Q: A tyrosine on one of the target's helices offers both a ring to pack against and a hydroxyl to bond with. It belongs to a ClpS core domain-containing adaptor protein from Bacteroidota, and the binder is a nanobody.

Target sequence: MKPLEHLFESEEELLVEELVDQEEHDLVVFNDDVNTFDHVSKVLIKVCKHSQEQAEQCTMIIHYKGKCSVKKGSVSKLKPMCESILDAGIQASIL

Starting nanobody: QVQLVESGGGLVQPGRSLRLSCAASGYISSSDLMAWYRQAPGKQRELVASIFKTSSTYYADSVKGRFTISRDNGKNTVYLQMNSLKPEDTAVYYCNVDKDKYWGQGTQVTVSS

The predicted pose of the binder on its target:
């Protein structure tokens, strides 16, 4: 929704910040010692629509760096993806 | 049970090359990620490079452009071609398979300054 006019300067700044926050979040997957590399990669392909190469790169980043952003978007877009990843036994959060 | 045997280490002058090999036996994983790590005296073991069976690779920043990891899936063998070696590459190099589960004995690489 566009603010039209007569907004206070601080309220307009808050609306802009909310719109930016709503449009750009990260779905982050975290490393664990339980899941195999194959399982994590297959889940990323299925849920996040990664290519095989993209899923394997993220899987290696998750393992070696502890976490990886696997998808960006609004909370509404990311929430069902995050829930699917959690249902697969993989730790994930929207940040 | 997986056994890993590294070879190819040695003493070389800066700027020269070495090729490390690691042969795995008893290995049964279709999802294997094979990796090289290294550990210098008094430092923590650090990743050097890793490779999936599909040939997707990952490199530590310190070795990108100088080192190349490759594998022969038919022989269960992973290789590390180390070019433009520097004294800071001096370490024991370890082969690893399966999320830090299986480790080789290590092979010493010494780059004299």
């Amino acid at each position: 929704m566009k603010p039209l006019e007569h907004l206070f300067e601080s309220e307009e700044e808050l609306l802009v910040e909310e719109l930016v926050d709503q449009e750009e979040h990260d779905l982050v997957v975290f490393n664990d010692d339980v899941n195999t590399f194959d399982h994590v990669s297959k889940v990323l392909i299925k849920v996040c629509k990664h290519s095989q190469e993209q899923a394997e790169q993220c899987t290696m980043i998750i393992h070696y760096k502890g976490k990886c952003s696997v998808k960006k978007g609004s909370v509404s877009k990311l929430k069902p993806m995050c829930e699917s990843i959690l249902d697969a036994g993989i730790q994930a959060s929207i940040l | 049970q997986v056994q890993l045997v590294e070879s190819g280490g040695g003493l070389v002058q800066p700027g020269r090359s070495l090729r490390l090999s690691c042969a795995a036996s008893g290995y049964i994983s279709s999802s294997d990620l094979m990796a090289w790590y290294r550990q210098a005296p008094g430092k923590q073991r650090e990743l050097v490079a890793s490779i999936f069976k599909t040939s997707s690779t990952y490199y530590a920043d310190s070795v990108k452009g100088r080192f190349t990891i490759s594998r022969d899936n038919g022989k269960n063998t992973v290789y590390l071609q180390m070019n433009s070696l520097k004294p800071e590459d001096t370490a024991v190099y370890y082969c690893n398979v399966d999320k830090d589960k299986y480790w080789g004995q290590g092979t010493q690489v010494t780059v004299s300054s």

How do they meet?

A: All structures and binding outcomes here come from prediction, and none from experiment. Numbering runs sequentially along each chain, without an antibody scheme. The tyrosine, target Y64, touches binder L33, L47, S50 and Y58. The binder's CDR2 lies along target E56, Q57, M60 and I61, while K99 in CDR3 reaches a target loop. Each step mutates the incumbent, the best design so far.

Q: The first step changes S to Q at position 31 and L to V at 33 in CDR1, plus Y to F at 58 in CDR2. Is predicted binding increased, decreased or unchanged?

A: Increased, and this becomes the incumbent. Q31 lets go of target D38, and V33 keeps target F37 but loses M60 and Y64. F58 still covers target M60, I61 and Y64, a greasy patch suited to a plain ring. Binder Y37 and S56 gain hydrogen bonds to target H63 and Q57, while binder S50 loses its bond to Y64. This step alone cannot apportion the credit.

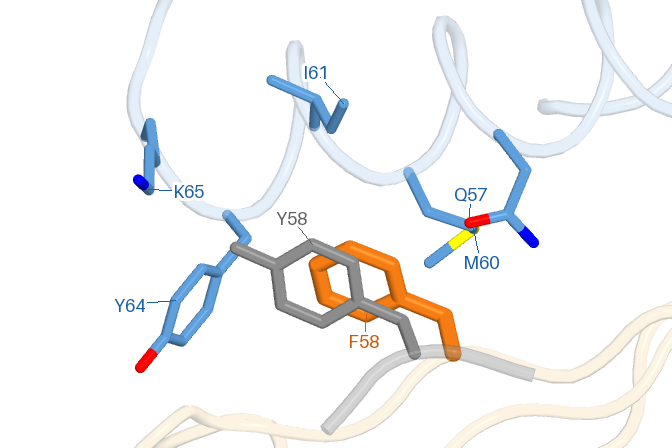
Y to F at position 58 near target M60, I61 and Y64, with the old side chain gray, the new one orange and target residues blue. Here and below, any dashes link polar atoms that lie close in one sampled model; only those that persist from model to model count as bonds in the text.

Q: Do S to Y at position 50, F to N at 52 and S to E at 56 enhance modelled binding?

A: No, they reduce it greatly, leaving no reliable pose. In the incumbent, binder S50 and F52 touch target M60, and binder S56 lies against target E56. A glutamate there might be repelled, though any of these mutations could be responsible.

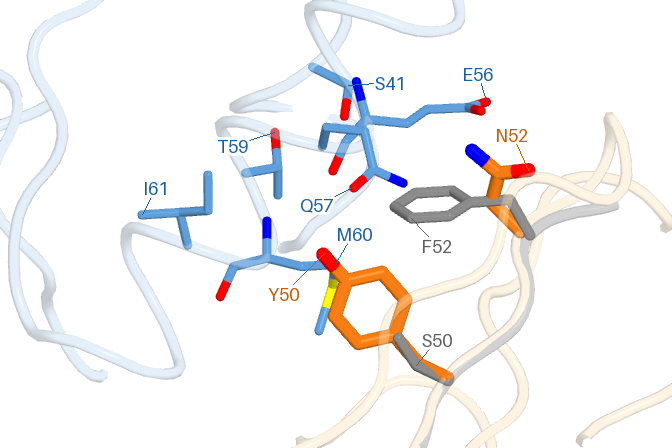
S to Y at position 50 and F to N at 52, laid onto the incumbent's pose near target E56 and M60.

Q: Are V to M at position 33, F to K at 52 and S to N at 56 a predicted improvement?

A: No, a large setback, with no trustworthy placement. Lysine puts charge where binder F52 covers target M60, which may be costly, but the residues facing target F37 and Q57 change too.

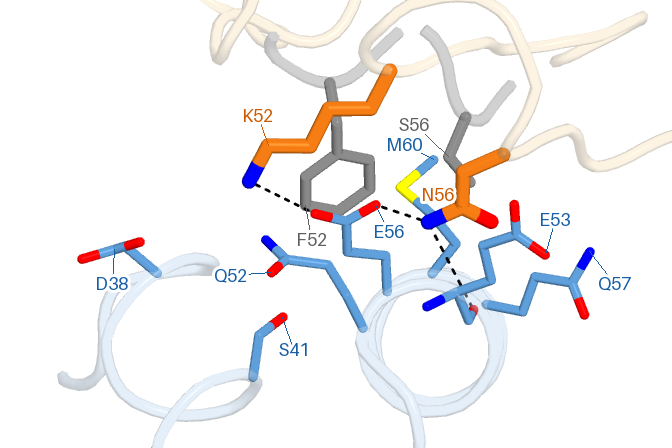
F to K at position 52 and S to N at 56, near target E56, Q57 and M60.

Q: How would you classify the computed effect of Q to N at position 31, S to M at 50 and F to T at 52?

A: Binding is greatly decreased. N31 reaches target T36 and D38, and M50 keeps target M60. T52, however, touches only target E56, and binder S56 loses its bond to Q57. Threonine may be too short to cover the methionine.

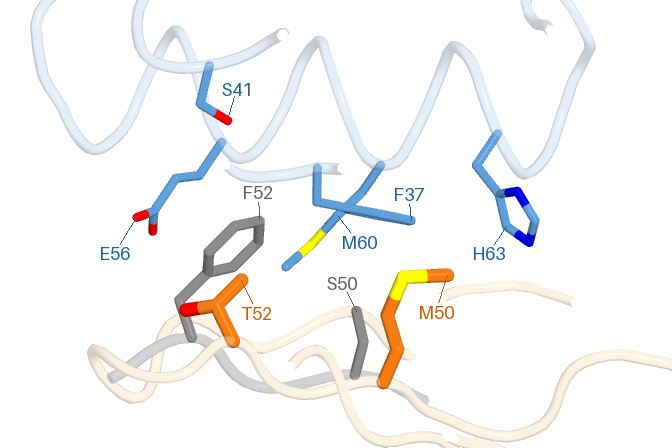
F to T at position 52 and S to M at 50, near target F37, E56 and M60.

Q: Does S to W at position 50 alone enhance predicted binding?

A: No, it reduces it sharply, and no convincing pose emerges. The serine sits against target M60, probably with too little room for an indole.

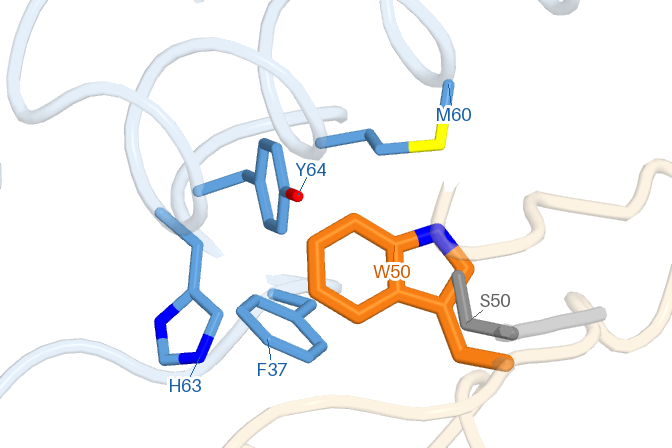
S to W at position 50, near target F37, M60 and Y64.

Q: Are Q to H at position 31, F to N at 52 and T to F at 54 expected to improve on the incumbent?

A: No, they fall far behind, and the pose shifts. Position 31 still has no steady contact, and N52 keeps target M60 but loses E56. F54 lies on target Q52, E53 and E56, but cannot make threonine's hydrogen bond to E56. A ring seems ill suited to that polar patch.

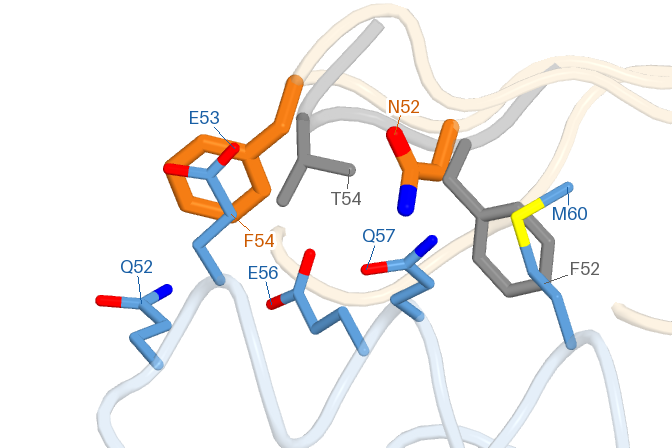
T to F at position 54 and F to N at 52, with the old binder laid onto the new pose near target Q52, E56 and M60.

Q: Which way does S to I at position 56 move predicted binding?

A: Far down, with no dependable pose. The serine fits against target E56 and hydrogen-bonds to Q57. Isoleucine removes the hydroxyl and adds branched bulk, and either could matter.

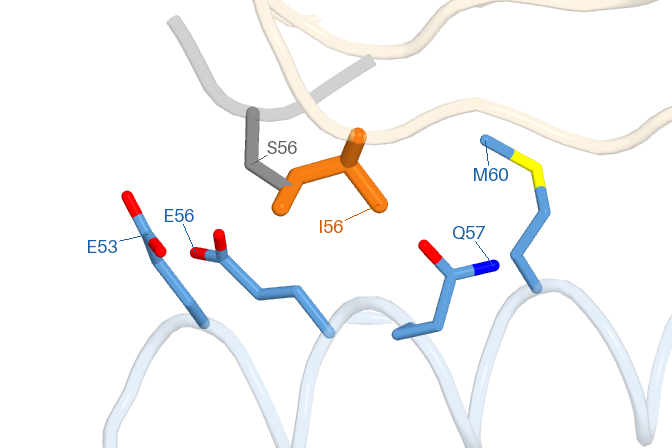
S to I at position 56, near target E56 and Q57.

Q: Do Q to A at position 31, F to N at 52 and K to Q at 99 strengthen modelled binding?

A: No, they weaken it greatly, and the binder shifts. A31 remains out of steady contact, and N52 again loses target E56. Q99 bonds to the backbone of target F37, giving up lysine's bonds to the backbone of target D32 and N35. That loop may prefer a charged amine, but the mutations are not separated.

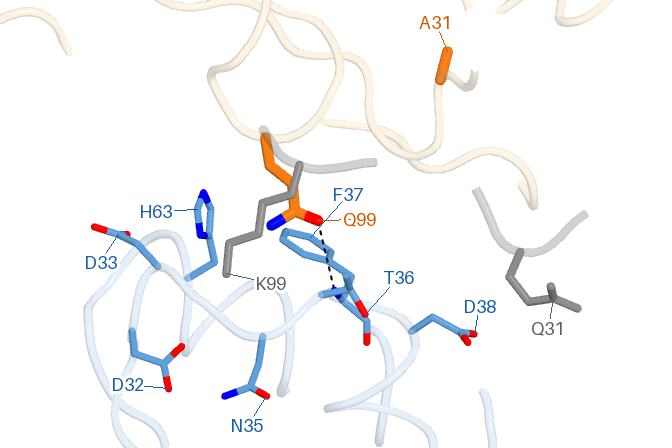
K to Q at position 99 and Q to A at 31, near target D32, N35, F37 and D38.

Q: Are F to R at position 52, F to W at 58 and K to R at 99 an improvement in the predictions?

A: No, they are much worse, with no credible pose. Both rings on target M60 are replaced, and a broader charged group faces the target loop. Crowding is plausible, but unconfirmed.

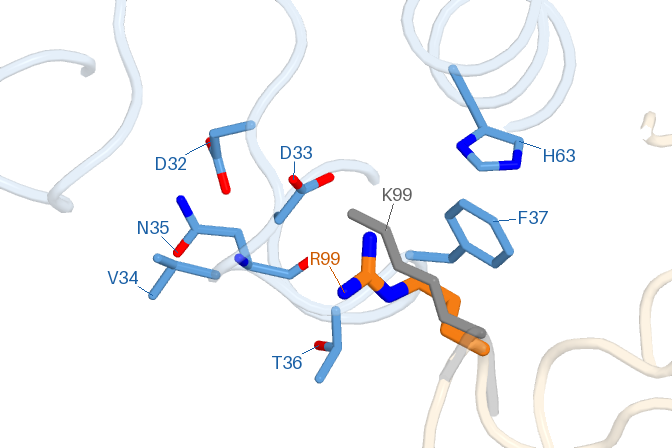
K to R at position 99, laid onto the incumbent's pose near target D32, N35 and F37.

Q: How does F to M at position 52 affect predicted binding?

A: It is about unchanged, so the incumbent stays. M52 keeps target E56 and M60 and adds F37. Binder S50 regains its bond to Y64, while the bonds to target H63 and Q57 go. A sizeable hydrophobic side chain apparently suffices here without being aromatic.

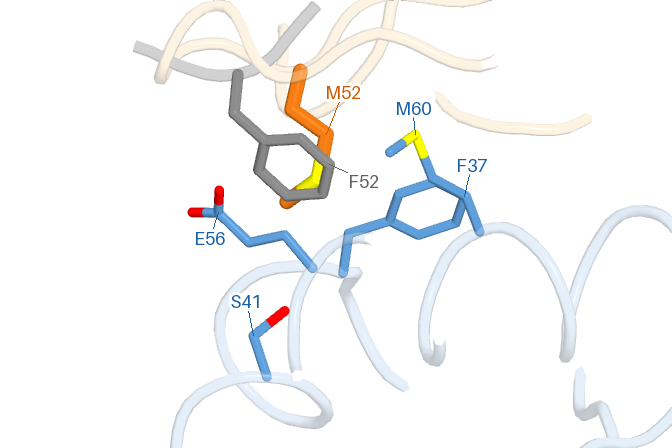
F to M at position 52, near target F37, E56 and M60.

Q: Does reverting F to Y at position 58 enhance computed binding?

A: No, it reduces it, which supports phenylalanine's part in the earlier gain. Y58 keeps target M60, I61 and Y64 and adds K65, but the bonds to target H63 and Q57 disappear. They also vanish harmlessly with binder M52, so the contacts don't fully explain this. The hydroxyl may be awkward beside a hydrophobic patch.

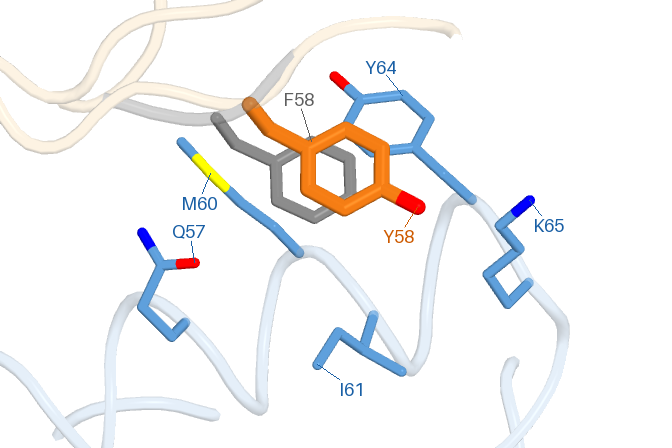
F to Y at position 58, near target M60, I61, Y64 and K65.

Q: Is S to N at position 56 a predicted improvement?

A: No, it is far worse, and the binder finds no reliable placement. Asparagine can hydrogen-bond, so polarity alone seems insufficient. Serine's small size probably matters beside target E56 and Q57.

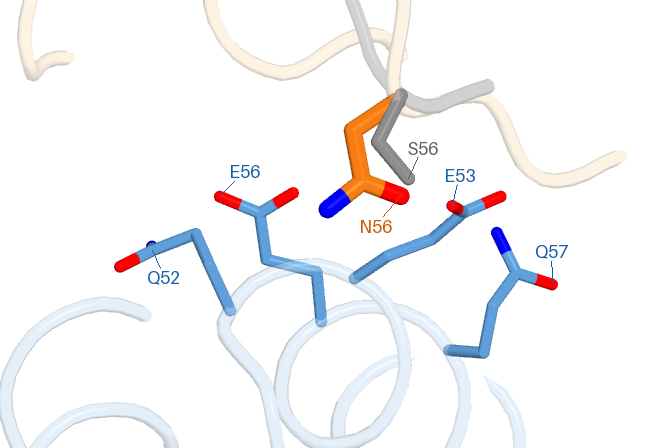
S to N at position 56, laid onto the incumbent's pose near target E56 and Q57.

Q: What is the expected effect of V to W at position 33, F to V at 52 and F to I at 58?

A: A large decrease in binding, without a trustworthy pose. Bulk arrives beside target F37 while both rings over target M60 shrink. All three stay hydrophobic, which suggests shape matters too.

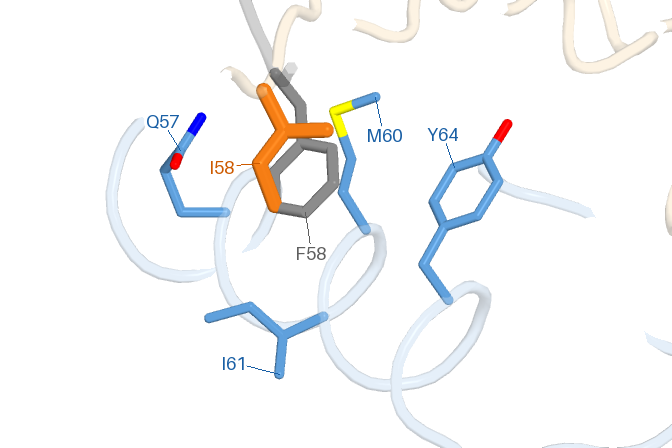
F to I at position 58, near target M60, I61 and Y64.

Q: Does T to S at position 54 enhance predicted binding?

A: Yes, and this becomes the incumbent. S54 keeps the hydrogen bond to target E56 while shedding threonine's packing on Q52 and E56. The hydroxyl seems to be the useful part, and the methyl may hinder it among polar neighbours.

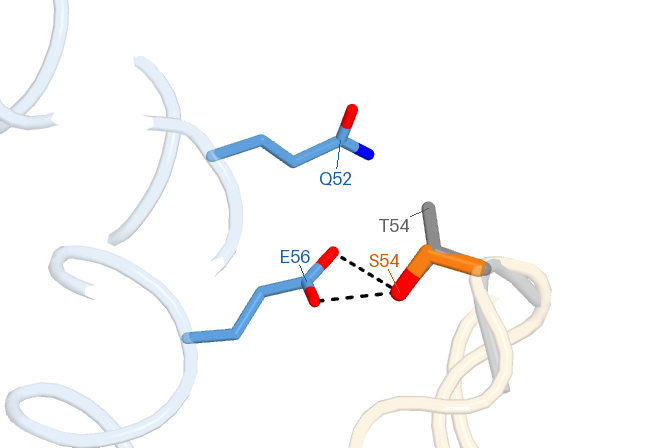
T to S at position 54, near target Q52 and E56.

Q: Do K to S at position 53, S to T at 56 and T to P at 57 improve on it in the model?

A: No, they are far worse, and no firm pose results. Binder K53 has no steady contact to lose, but binder S56 and the backbone of T57 both bond to target Q57, making those mutations the likelier causes.

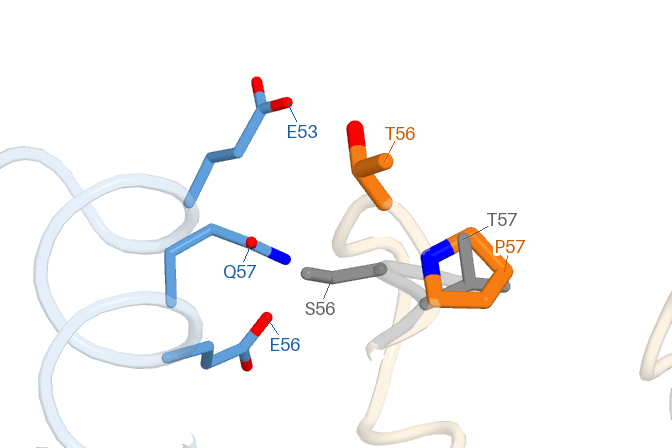
S to T at position 56 and T to P at 57, laid onto the incumbent's pose near target E56 and Q57.

Q: How do you classify T to P at position 57 alone?

A: Predicted binding is greatly decreased, again without a reliable pose. Proline lacks a backbone NH and constrains the chain, so it probably disrupts the backbone bond to target Q57.

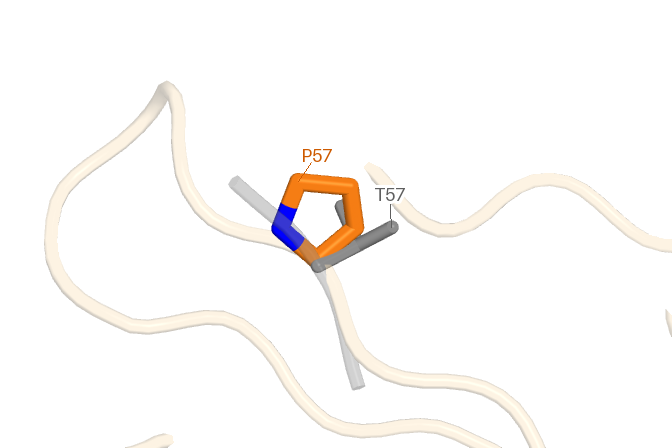
T to P at position 57, with no target residue close enough to be drawn.

Q: Does S to G at position 56 enhance modelled binding?

A: No, it reduces it greatly. Glycine only grazes target E56, Q57 and M60, and the pose shifts. Binder S54 loses its bond to E56, and F58 leaves M60. Smallness alone is apparently insufficient as well.

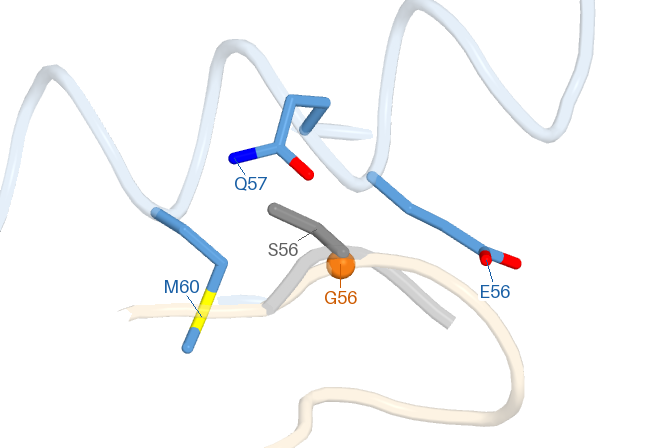
S to G at position 56, with the old binder laid onto the new pose near target E56, Q57 and M60.

Q: Are D to A at position 32, K to S at 53 and S to T at 56 a predicted improvement?

A: No, a large step backward. A32 removes a like-charge pairing with target D38, along with the contact itself. Binder S53 and T56 both bond to target E56, but the pose shifts, and binder S54 and Y37 lose their bonds to E56 and H63. The new bonds may simply displace a better arrangement.

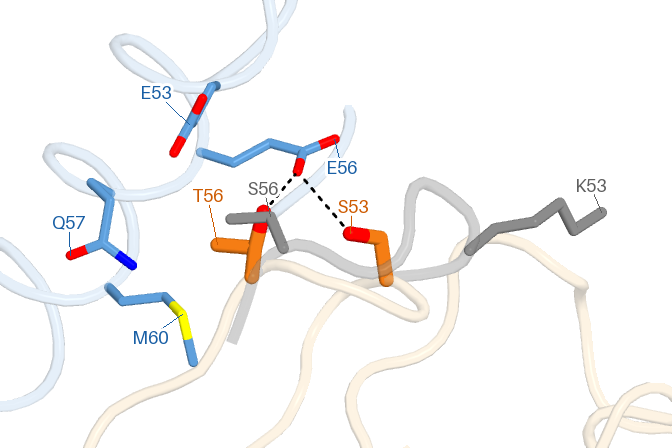
S to T at position 56 and K to S at 53, near target E56, Q57 and M60.

Q: Which design comes out best?

A: The one carrying S to Q at position 31, L to V at 33, T to S at 54 and Y to F at 58. It is predicted to bind better than the start, with a confidently modelled interface.

Final nanobody: QVQLVESGGGLVQPGRSLRLSCAASGYISSQDVMAWYRQAPGKQRELVASIFKSSSTFYADSVKGRFTISRDNGKNTVYLQMNSLKPEDTAVYYCNVDKDKYWGQGTQVTVSS

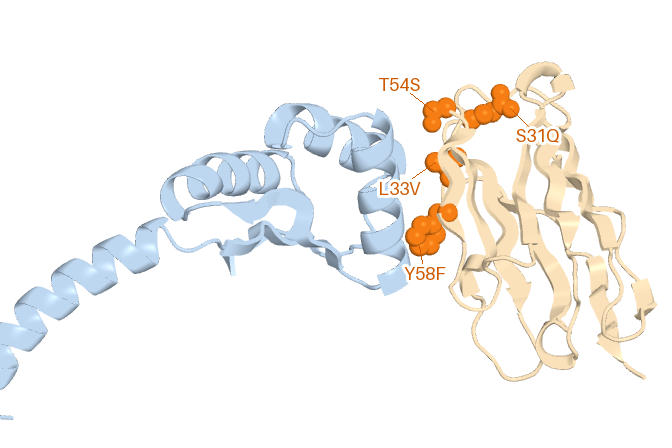
The final complex, with the target pale blue, the binder pale orange and side chains that differ from the start as orange spheres.

Q: What does this target want from a binder?

A: The predictions favor hydrophobic cover for target M60, I61 and Y64, with phenylalanine over tyrosine at binder position 58, and phenylalanine or methionine at 52. Beside target E56 and Q57, they favor serines at binder positions 54 and 56 and an available backbone at 57.

The best design also sets V33 on target F37 and bonds K99 to the target's loop backbone, though neither is tested alone. Its framework contributes too: Y37 bonds to target H63, L47 and A60 touch Y64, and D61 forms a salt bridge with target K65.

The predictions disfavor tryptophan at binder position 50, proline at 57, and every replacement tried for S56. Short or charged residues at 52 also fare badly, though only ever alongside other mutations.